The starting design is a nanobody that lies across the strands of its target, an AtuA-like ferredoxin-fold domain-containing protein, and reaches a neighbouring helix. All structures and effects described here come from computational prediction, not measurement.

Target: MSLPRPTPPRALRDLAHARSGDKGNRANVGVLAFDAEGYELLRAHLTPEALASFLKPLGIGEVRRYDLPHLHGFNFVIESGLSGGAGGSLRLDTQGKALAETVLNLPWPPPESARFKS

Starting nanobody: QVQLQESGGGLVQAGGSLRLSCAASGNLSNVIFRGWYRQAPGKEREFVAGIHLGIRTRYADSVKGRFTISRDNAKNTVYLQMNSLKPEDTAVYYCAVYRLDGDSPRGISDYWGQGTQVTVSS

In silico complex, binder last:
Amino acid sequence: MSLPRPTPPRALRDLAHARSGDKGNRANVGVLAFDAEGYELLRAHLTPEALASFLKPLGIGEVRRYDLPHLHGFNFVIESGLSGGAGGSLRLDTQGKALAETVLNLPWPPPESARFKS
Amino acid sequence: QVQLQESGGGLVQAGGSLRLSCAASGNLSNVIFRGWYRQAPGKEREFVAGIHLGIRTRYADSVKGRFTISRDNAKNTVYLQMNSLKPEDTAVYYCAVYRLDGDSPRGISDYWGQGTQVTVSS
């Protein structure tokens, strides 16, 4: 009980790797946990709503999560939002290649009311 | 599209070694997983070993310390070195690739080889 303890995760990057890709107005972010325990934490807490709230300043719209339990991971499909215009679409496409790094900065645990922060 | 070709299977005595290879061709952009699964007769296909995002290796508990996954990026090939083989390792071994795929409804596509038989005799 009084023994030293693992450093608690502070951000998603402490639990997982990620890679992103994009096509048109949608992006994909594959998130793969380091181990089974990390996967269970992600399954419980890395919700589409938490991710959508975190990414809202980028002008994203809908986020959907597809579970890949045999990989200890998920793919998030992220649609461009109503920010519209070539600028909005180009930003998502450009940030789609860098989007994984942004996602890995998600605070851990995600805020309980992340979808209400805006 | 991704095509996968396994090689290196065969018959080996318990305690022996084999090295499986999986050469990949086609569209290898945005690969998030390369690895191996196996299926023994009458059993479900099970995970053996994998490379996540090209950087983190993961192994099933039953093979840790005996099997090593590696890759040669110049050849687009992933290897499974299997040491200290046991009769329980007898199975068809499949290599698999998962990639992000914006044309897929789930945003991801998986590709599988034909499988290579590994038989470990006692």
């Amino acid at each position: 009980m009084s023994l030293p303890r693992p450093t608690p995760p502070r951000a998603l990057r402490d639990l997982a790797h990620a890679r992103s890709g994009d096509k048109g107005n949608r992006a994909n972010v594959g998130v793969l946990a380091f181990d089974a325990e990390g996967y269970e934490l992600l399954r419980a807490h890395l919700t589409p709503e938490a991710l959508a709230s975190f990414l809202k300043p980028l002008g994203i719209g809908e986020v959907r999560r597809y579970d890949l339990p045999h990989l200890h991971g998920f793919n998030f499909v992220i649609e461009s939002g109503l920010s519209g215009g070539a600028g909005g679409s180009l930003r998502l496409d450009t940030q789609g290649k860098a989007l994984a790094e942004t996602v890995l900065n998600l605070p851990w645990p995600p805020p309980e009311s992340a979808r209400f922060k805006s | 599209q991704v095509q996968l070709q396994e090689s290196g299977g065969g018959l080996v005595q318990a305690g022996g070694s084999l090295r499986l290879s999986c050469a990949a061709s086609g569209n290898l952009s945005n690969v998030i997983f390369r690895g191996w699964y196996r299926q023994a007769p009458g059993k479900e296909r099970e995970f053996v070993a994998g490379i996540h995002l090209g950087i983190r290796t993961r192994y099933a508990d039953s093979v840790k310390g005996r099997f090593t996954i590696s890759r040669d990026n110049a050849k687009n090939t992933v290897y499974l070195q299997m040491n200290s083989l046991k009769p329980e390792d007898t199975a068809v071994y499949y290599c698999a690739v998962y990639r992000l795929d914006g044309d897929s409804p789930r945003g991801i596509s998986d590709y599988w080889g034909q499988g290579t038989q590994v038989t470990v005799s006692s």

Numbering runs sequentially along each chain, without an antibody scheme. Target residues are labelled as such, and all others are the binder's. CDR1 and CDR2 meet the strand around target His17 and Arg19, along with helical target Leu71. CDR3 stretches across the strands from target Lys23 to Tyr66 and Leu68. Each candidate is built on the incumbent, the best design so far, and compared with it.

We begin with p.Asn30Tyr, p.Leu100Glu and p.Asp101Asn. Asn30 in CDR1 grazes target Arg19, Ser20 and Gly21. In CDR3, Leu100 packs against target Arg19, Ser20 and Asn28, and Asp101 brushes target Asn28. According to the prediction, these changes make the binder far worse at holding the target. No reliable pose emerges. Putting a charge where leucine packs may be costly, but the three effects cannot be separated.

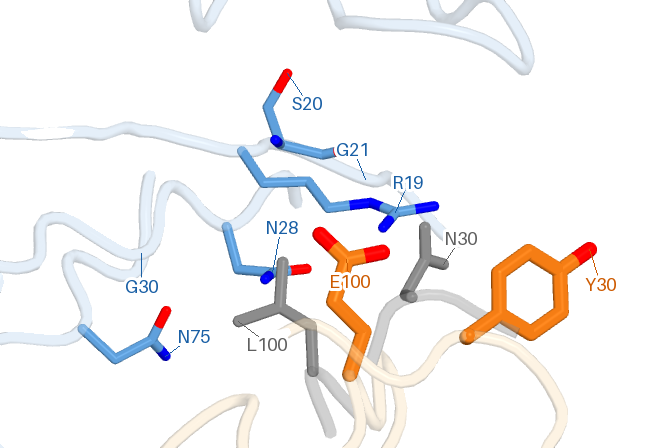
Changes p.Leu100Glu and p.Asn30Tyr near target Arg19, Ser20 and Asn28, with old side chains gray, new ones orange and target residues blue. In every panel, a dashed line is a polar contact in that particular model; some don't hold up in repeat predictions, and the text doesn't count them.

Next come p.Gly102Leu and p.Arg106Lys. Gly102 offers only a backbone hydrogen bond to target Arg26, while Arg106 rests on target Tyr66 and bonds through its backbone to target Asn75. In their presence, predicted binding appears enhanced, and this becomes the incumbent. Leu102 keeps the backbone bond and packs against target Asp22, Lys23, Arg26, Ala27 and Asn28. Lys106 preserves arginine's contacts, and Gly107 gains a backbone bond to target Asn28. Leucine is the likelier contributor, since even polar residues have carbon-rich stretches for it to cover.

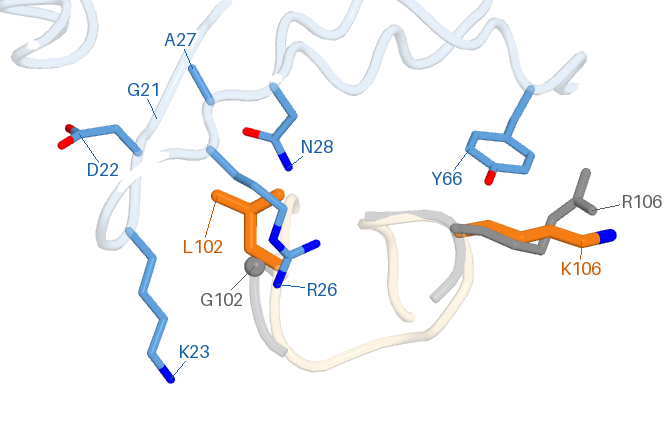
Changes p.Gly102Leu and p.Arg106Lys beside target Lys23, Arg26 and Tyr66.

Consider p.Leu102Asp, p.Ser104Gly and p.Lys106Arg. Leu102 covers that patch, Ser104 has no steady partner, and Lys106 leans on target Tyr66. When these enter the incumbent, modelled binding is greatly weakened, and the pose is uncertain. Aspartate plausibly loses packing while bringing a negative charge near target Asp22.

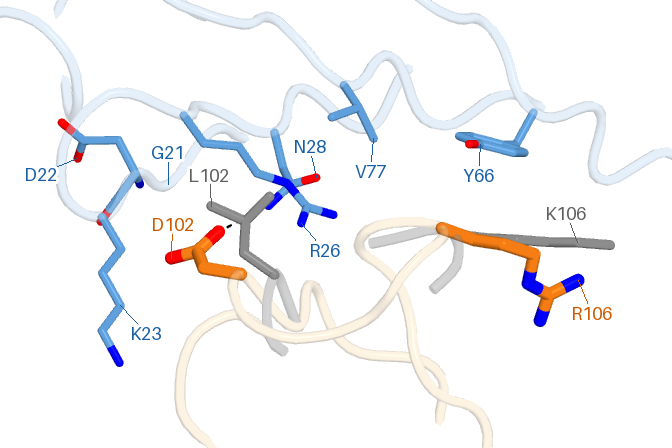
Changes p.Leu102Asp and p.Lys106Arg near target Asp22, Lys23 and Tyr66.

Another candidate combines p.Val31Ile, p.Arg34Met and p.Leu102Ser. Val31 makes a backbone bond to target Arg19, Arg34 has no lasting contact, and Leu102 spans its patch. The prediction makes this binder much worse at holding the target, with no dependable placement. Serine is probably too small and polar to replace leucine, though the CDR1 changes may also matter.

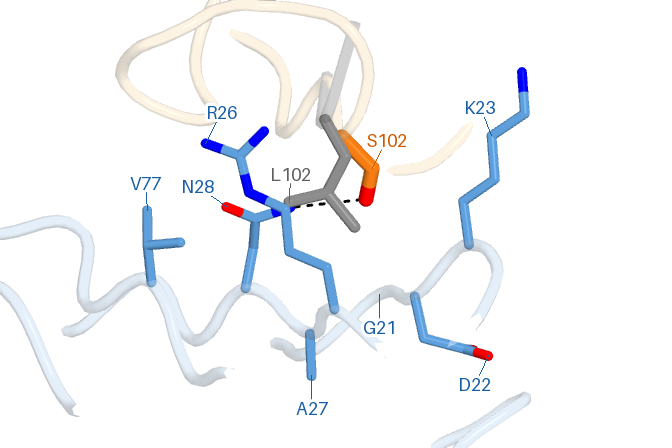
Change p.Leu102Ser near target Asp22, Lys23 and Arg26.

Now take p.Asn30Tyr, p.Asp101Ser and p.Gly107Tyr. Asn30 and Asp101 make only glancing contacts, whereas the backbone of Gly107 bonds to target Asn28 and Asn75. With these present, computed binding appears sharply diminished. There is no trustworthy pose to inspect, though two added aromatic rings could be hard to accommodate.

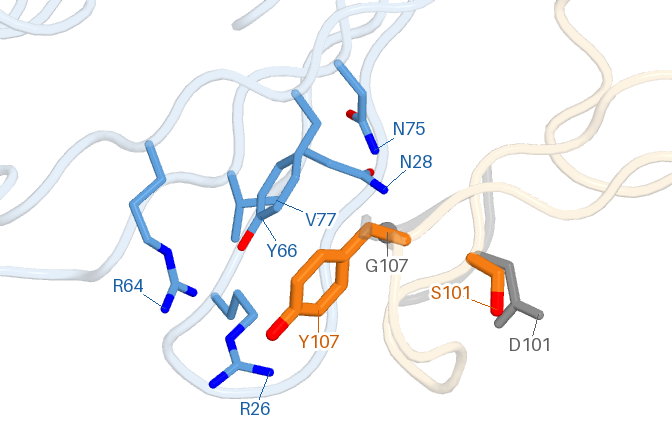
Changes p.Gly107Tyr and p.Asp101Ser near target Asn28, Tyr66 and Asn75.

The pair p.Tyr98Leu and p.Leu102Glu replaces two packing residues, Tyr98 against target Leu71 and Leu102 against the patch around target Lys23. Once they are introduced, predicted binding is severely weakened, and the binder finds no convincing position. Nearby target Lys23 and Arg26 might seem to invite glutamate, but any attraction apparently fails to offset the two replacements.

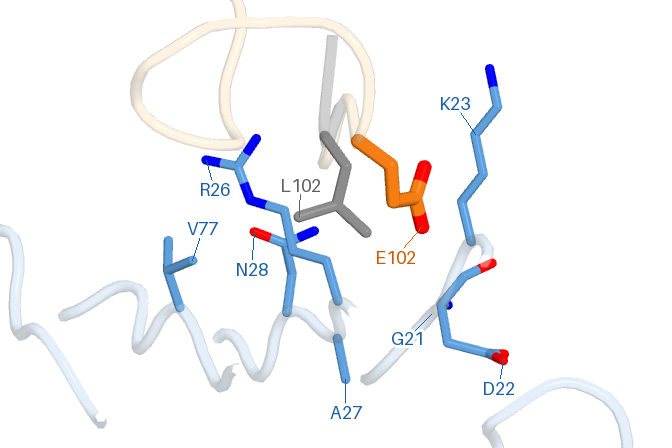
Change p.Leu102Glu near target Asp22, Lys23 and Arg26.

With p.Leu100Ser and p.Asp103Leu, the residues at stake are Leu100, lying on target Arg19, Ser20 and Asn28, and Asp103, salt-bridged to target Lys23. The model rates this binder far worse at holding the target and cannot place it with confidence. Serine offers little packing surface and leucine cannot form a salt bridge, so either loss could be responsible.

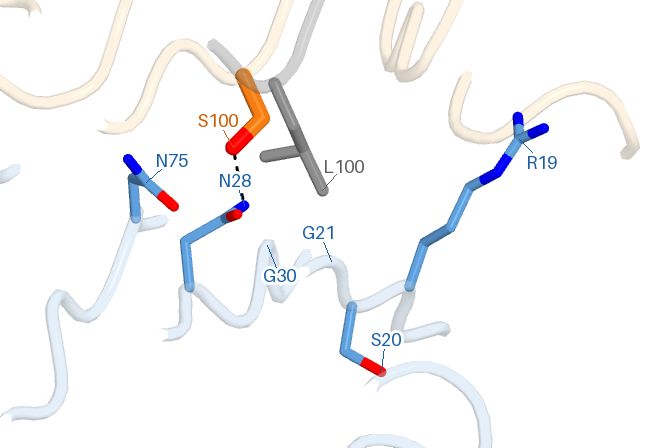
Change p.Leu100Ser near target Arg19, Ser20 and Asn28.

We turn to p.Asn30Pro and p.Gly107Tyr. Asn30 skims target Arg19 and Ser20, and Gly107 supplies its backbone bonds. In their presence, modelled binding appears diminished. Pro30 packs on both neighbours. Tyr107 retains the backbone bonds, hydrogen-bonds to target Arg64 and packs on target Tyr66 and Val77. However, Ile32 and Leu100 lose their packing on target Arg19, and Lys106 leaves target Tyr66. The new contacts seem to come at the expense of established ones.

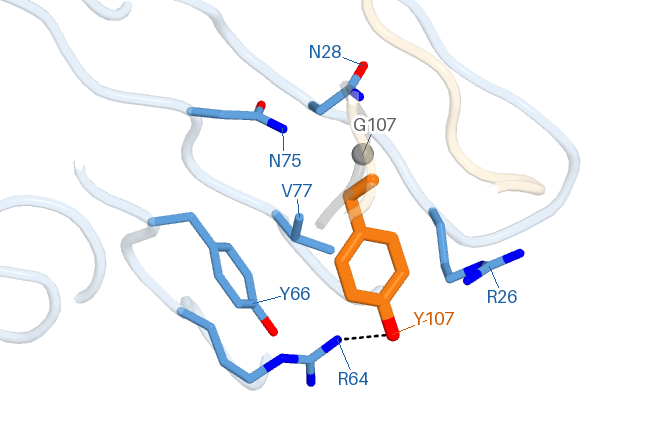
Change p.Gly107Tyr near target Arg64, Tyr66 and Val77.

The following candidate carries p.Arg34Met, p.His52Lys and p.Ile55Pro. Arg34 has no steady partner, while in CDR2 His52 packs on target Leu32 and Leu71, and Ile55 on target His17. When these are introduced, predicted binding is improved, and all three carry forward. Lys52 still packs on target Leu32 and now hydrogen-bonds to the backbone of target Ala33 and Leu71. Met34 and Pro55 make no steady contact, but Arg56 recovers a hydrogen bond to target His17. Lysine's reach to backbone carbonyls is an attractive explanation, though it is not tested alone.

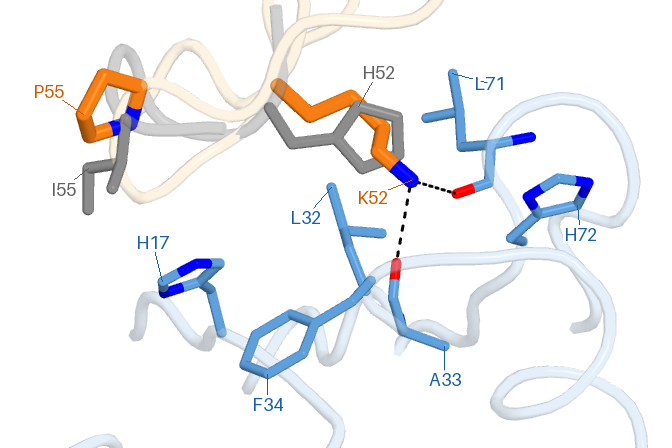
Changes p.His52Lys and p.Ile55Pro near target His17, Leu32, Ala33 and Leu71.

Next are p.Leu102His and p.Gly107Leu. Leu102 here also reaches target Val77, and Gly107 bonds to target Asn28 and Asn75. According to the prediction, the pair makes the binder far worse at holding the target, leaving its pose unresolved. A polar ring may suit the patch poorly, and added bulk at 107 may disturb the backbone's approach.

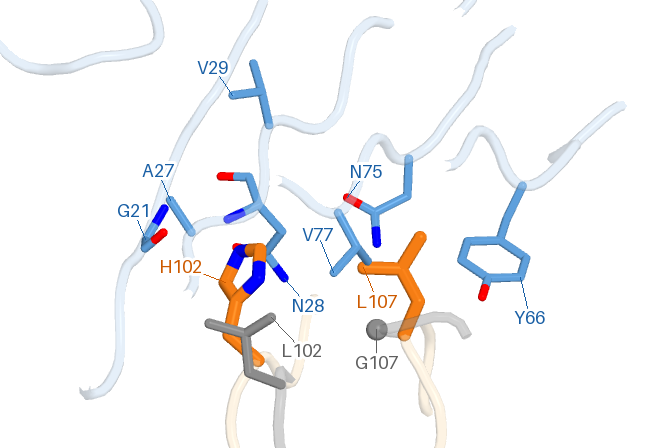
Changes p.Leu102His and p.Gly107Leu, laid onto the earlier pose, near target Ala27, Asn28 and Asn75.

Consider p.Tyr98Thr, p.Leu102Tyr and p.Lys106Phe. Tyr98 packs on target His70 and Leu71, Leu102 on its usual patch, and Lys106 on target Tyr66. With this trio, computed binding appears greatly diminished, and no credible pose results. Aromatic bulk may not fit where the flexible side chains do, and threonine lacks tyrosine's reach.

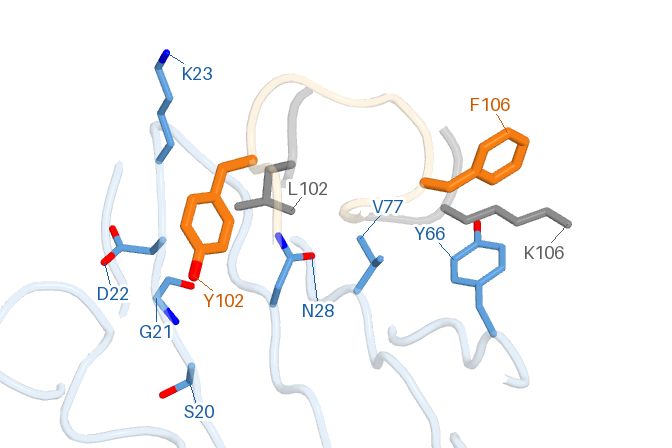
Changes p.Leu102Tyr and p.Lys106Phe near target Asp22, Lys23 and Tyr66.

The changes p.Ser104Asn and p.Asp110Glu affect CDR3 residues with no steady target contact. When they are introduced, predicted binding is improved, giving a new incumbent. Asn104 only brushes target Arg26, Glu110 has no steady partner, and Tyr98 loses its packing on target His70. The contacts do not explain this gain.

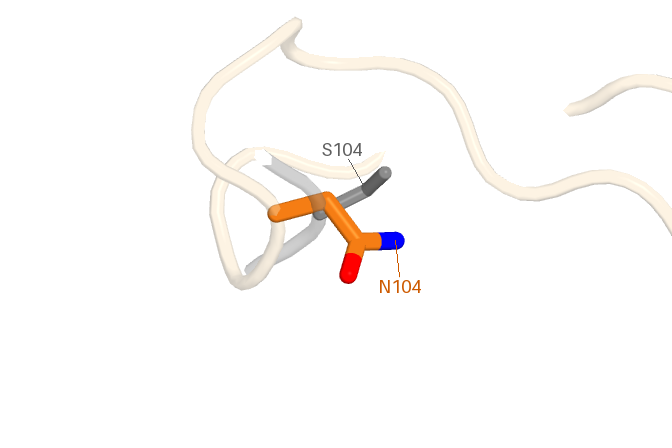
Change p.Ser104Asn, with no target residue close enough to draw.

Now take p.Phe33Gly and p.Gly107Val. Phe33 packs on target Leu71, and Gly107 bonds to target Asn28 and Asn75. The prediction makes this binder worse at holding the target. The pose shifts and neither new residue keeps a steady contact. Asn30 gains bonds to target Ser20 and Asn28, but Ile32 leaves target Arg19 and Leu71, and Lys52 leaves target Leu32. Removing a ring and crowding a backbone contact may together unseat the binder.

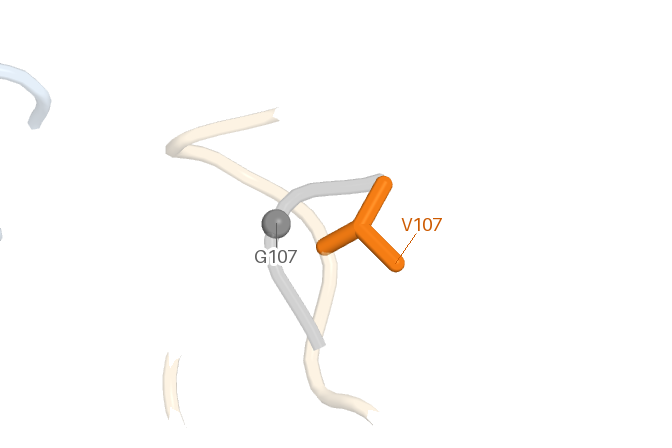
Change p.Gly107Val, with the old binder laid onto the new pose and no target residue close enough to draw.

Another pair is p.Leu102Val and p.Lys106Arg, replacing the leucine on the patch and the lysine on target Tyr66. In their presence, modelled binding appears diminished. Val102 keeps its backbone bond but no longer packs on target Arg26 or Asn28. Arg106 preserves lysine's contacts, Tyr98 gains contact with target His70, and Gly107 loses its bond to target Asn28. Valine is probably too short to cover the patch.

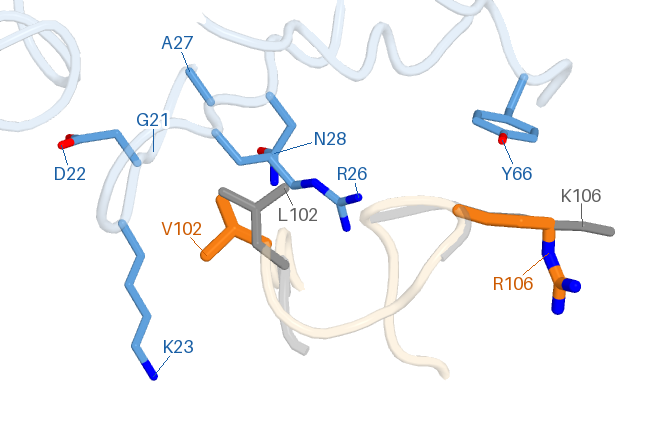
Changes p.Leu102Val and p.Lys106Arg near target Arg26, Asn28 and Tyr66.

We then pair p.Lys52Val with p.Lys106Arg. Lys52 packs on target Leu32 and bonds to the target backbone, while Lys106 contacts target Tyr66 and Asn75. When these enter the incumbent, predicted binding is weakened. Arg106 again preserves the contacts, and Pro105 gains a backbone bond to target Arg26. Val52 keeps the packing but cannot make the side-chain hydrogen bonds, which suggests that they matter.

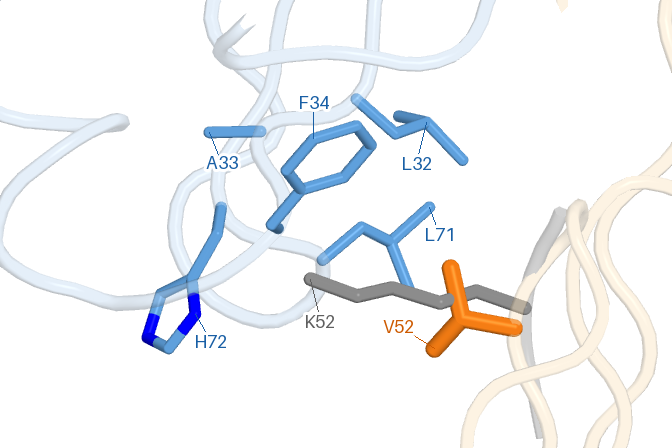
Change p.Lys52Val near target Leu32, Ala33 and Leu71.

Consider p.Arg56Lys and p.Leu102Ile. Arg56 hydrogen-bonds to target His17 and packs on target Phe34, and Leu102 covers its patch. According to the model, these make the binder far worse at holding the target. Lys56 packs on both partners without the hydrogen bond, and Ile102 keeps all of leucine's contacts. The lost bond or isoleucine's different branching may contribute, but the contacts hardly account for so large a drop.

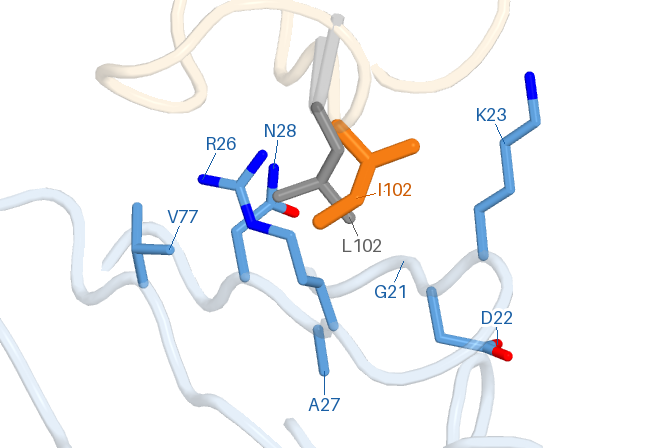
Change p.Leu102Ile near target Lys23, Arg26 and Asn28.

The changes p.Val31Asp and p.Gly107Thr alter two backbone bonding sites, Val31 to target Arg19 and Gly107 to target Asn28 and Asn75. In their presence, computed binding appears sharply diminished. Asp31 adds a salt bridge to target Arg19, but Thr107 has no steady contact. Ile32 also loses target Arg19, and the bonds from Arg56 to target His17 and Lys106 to target Asn75 disappear. Like valine, threonine branches close to the backbone and may push this segment away.

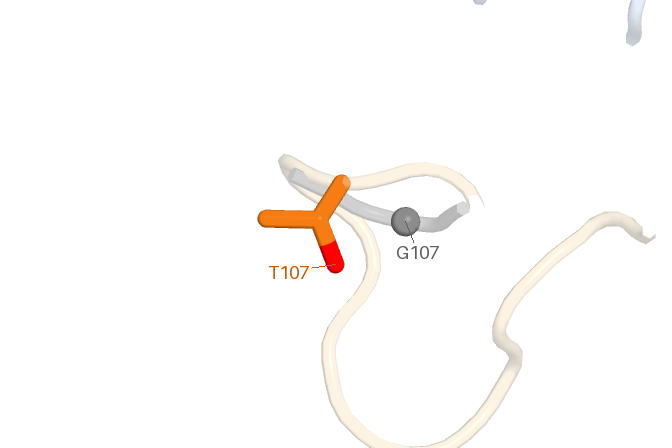
Change p.Gly107Thr, with the old binder laid onto the new pose and no target residue close enough to draw.

Now take p.Gly54Leu, p.Leu100Thr and p.Asn104Gln. Gly54 grazes target His17, Leu100 packs on target Arg19, Ser20 and Asn28, and Asn104 brushes target Arg26. When these are introduced, predicted binding is greatly weakened, without a reliable pose. Every replacement of Leu100 shares this fate, which points to its packing, although each comes with other changes.

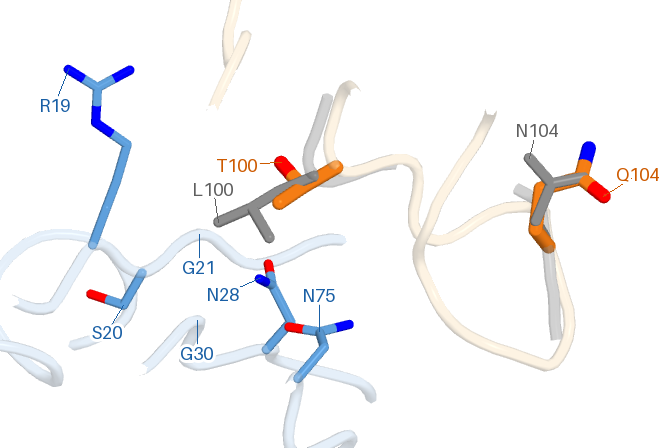
Changes p.Leu100Thr and p.Asn104Gln, with target Arg19, Ser20 and Asn28 drawn.

The best design overall carries p.Arg34Met, p.His52Lys, p.Ile55Pro, p.Gly102Leu, p.Ser104Asn, p.Arg106Lys and p.Asp110Glu. Its predicted binding is far better than that of the start, and its interface is modelled with confidence.

Final nanobody: QVQLQESGGGLVQAGGSLRLSCAASGNLSNVIFMGWYRQAPGKEREFVAGIKLGPRTRYADSVKGRFTISRDNAKNTVYLQMNSLKPEDTAVYYCAVYRLDLDNPKGISEYWGQGTQVTVSS

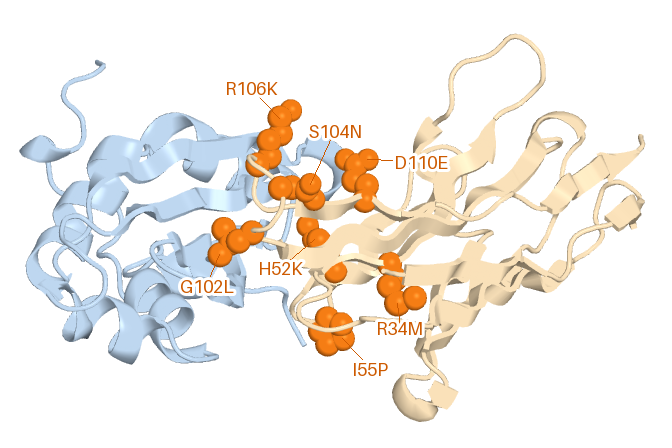
The whole final complex, with the target pale blue, the binder pale orange and side chains that differ from the start as orange spheres.

What does this target want? Remembering that no change is tested alone, the predictions favor leucines at 100 and 102 against the target strands, and glycine at 107 so that the backbone can bond to target Asn28 and Asn75. They favor Lys52 reaching the target backbone and Arg56 bonding to target His17. The best design also keeps Asp103 paired with target Lys23, Lys106 on target Tyr66, and the rings of Phe33 and Tyr98 on target Leu71, while Arg58 and framework Tyr37 bond to target His70.

The predictions disfavor polar or acidic replacements for either leucine, aromatic or beta-branched residues at 102, and every side chain tried at 107. An extra salt bridge or aromatic contact is not expected to help when it comes with the loss of existing packing and backbone bonds.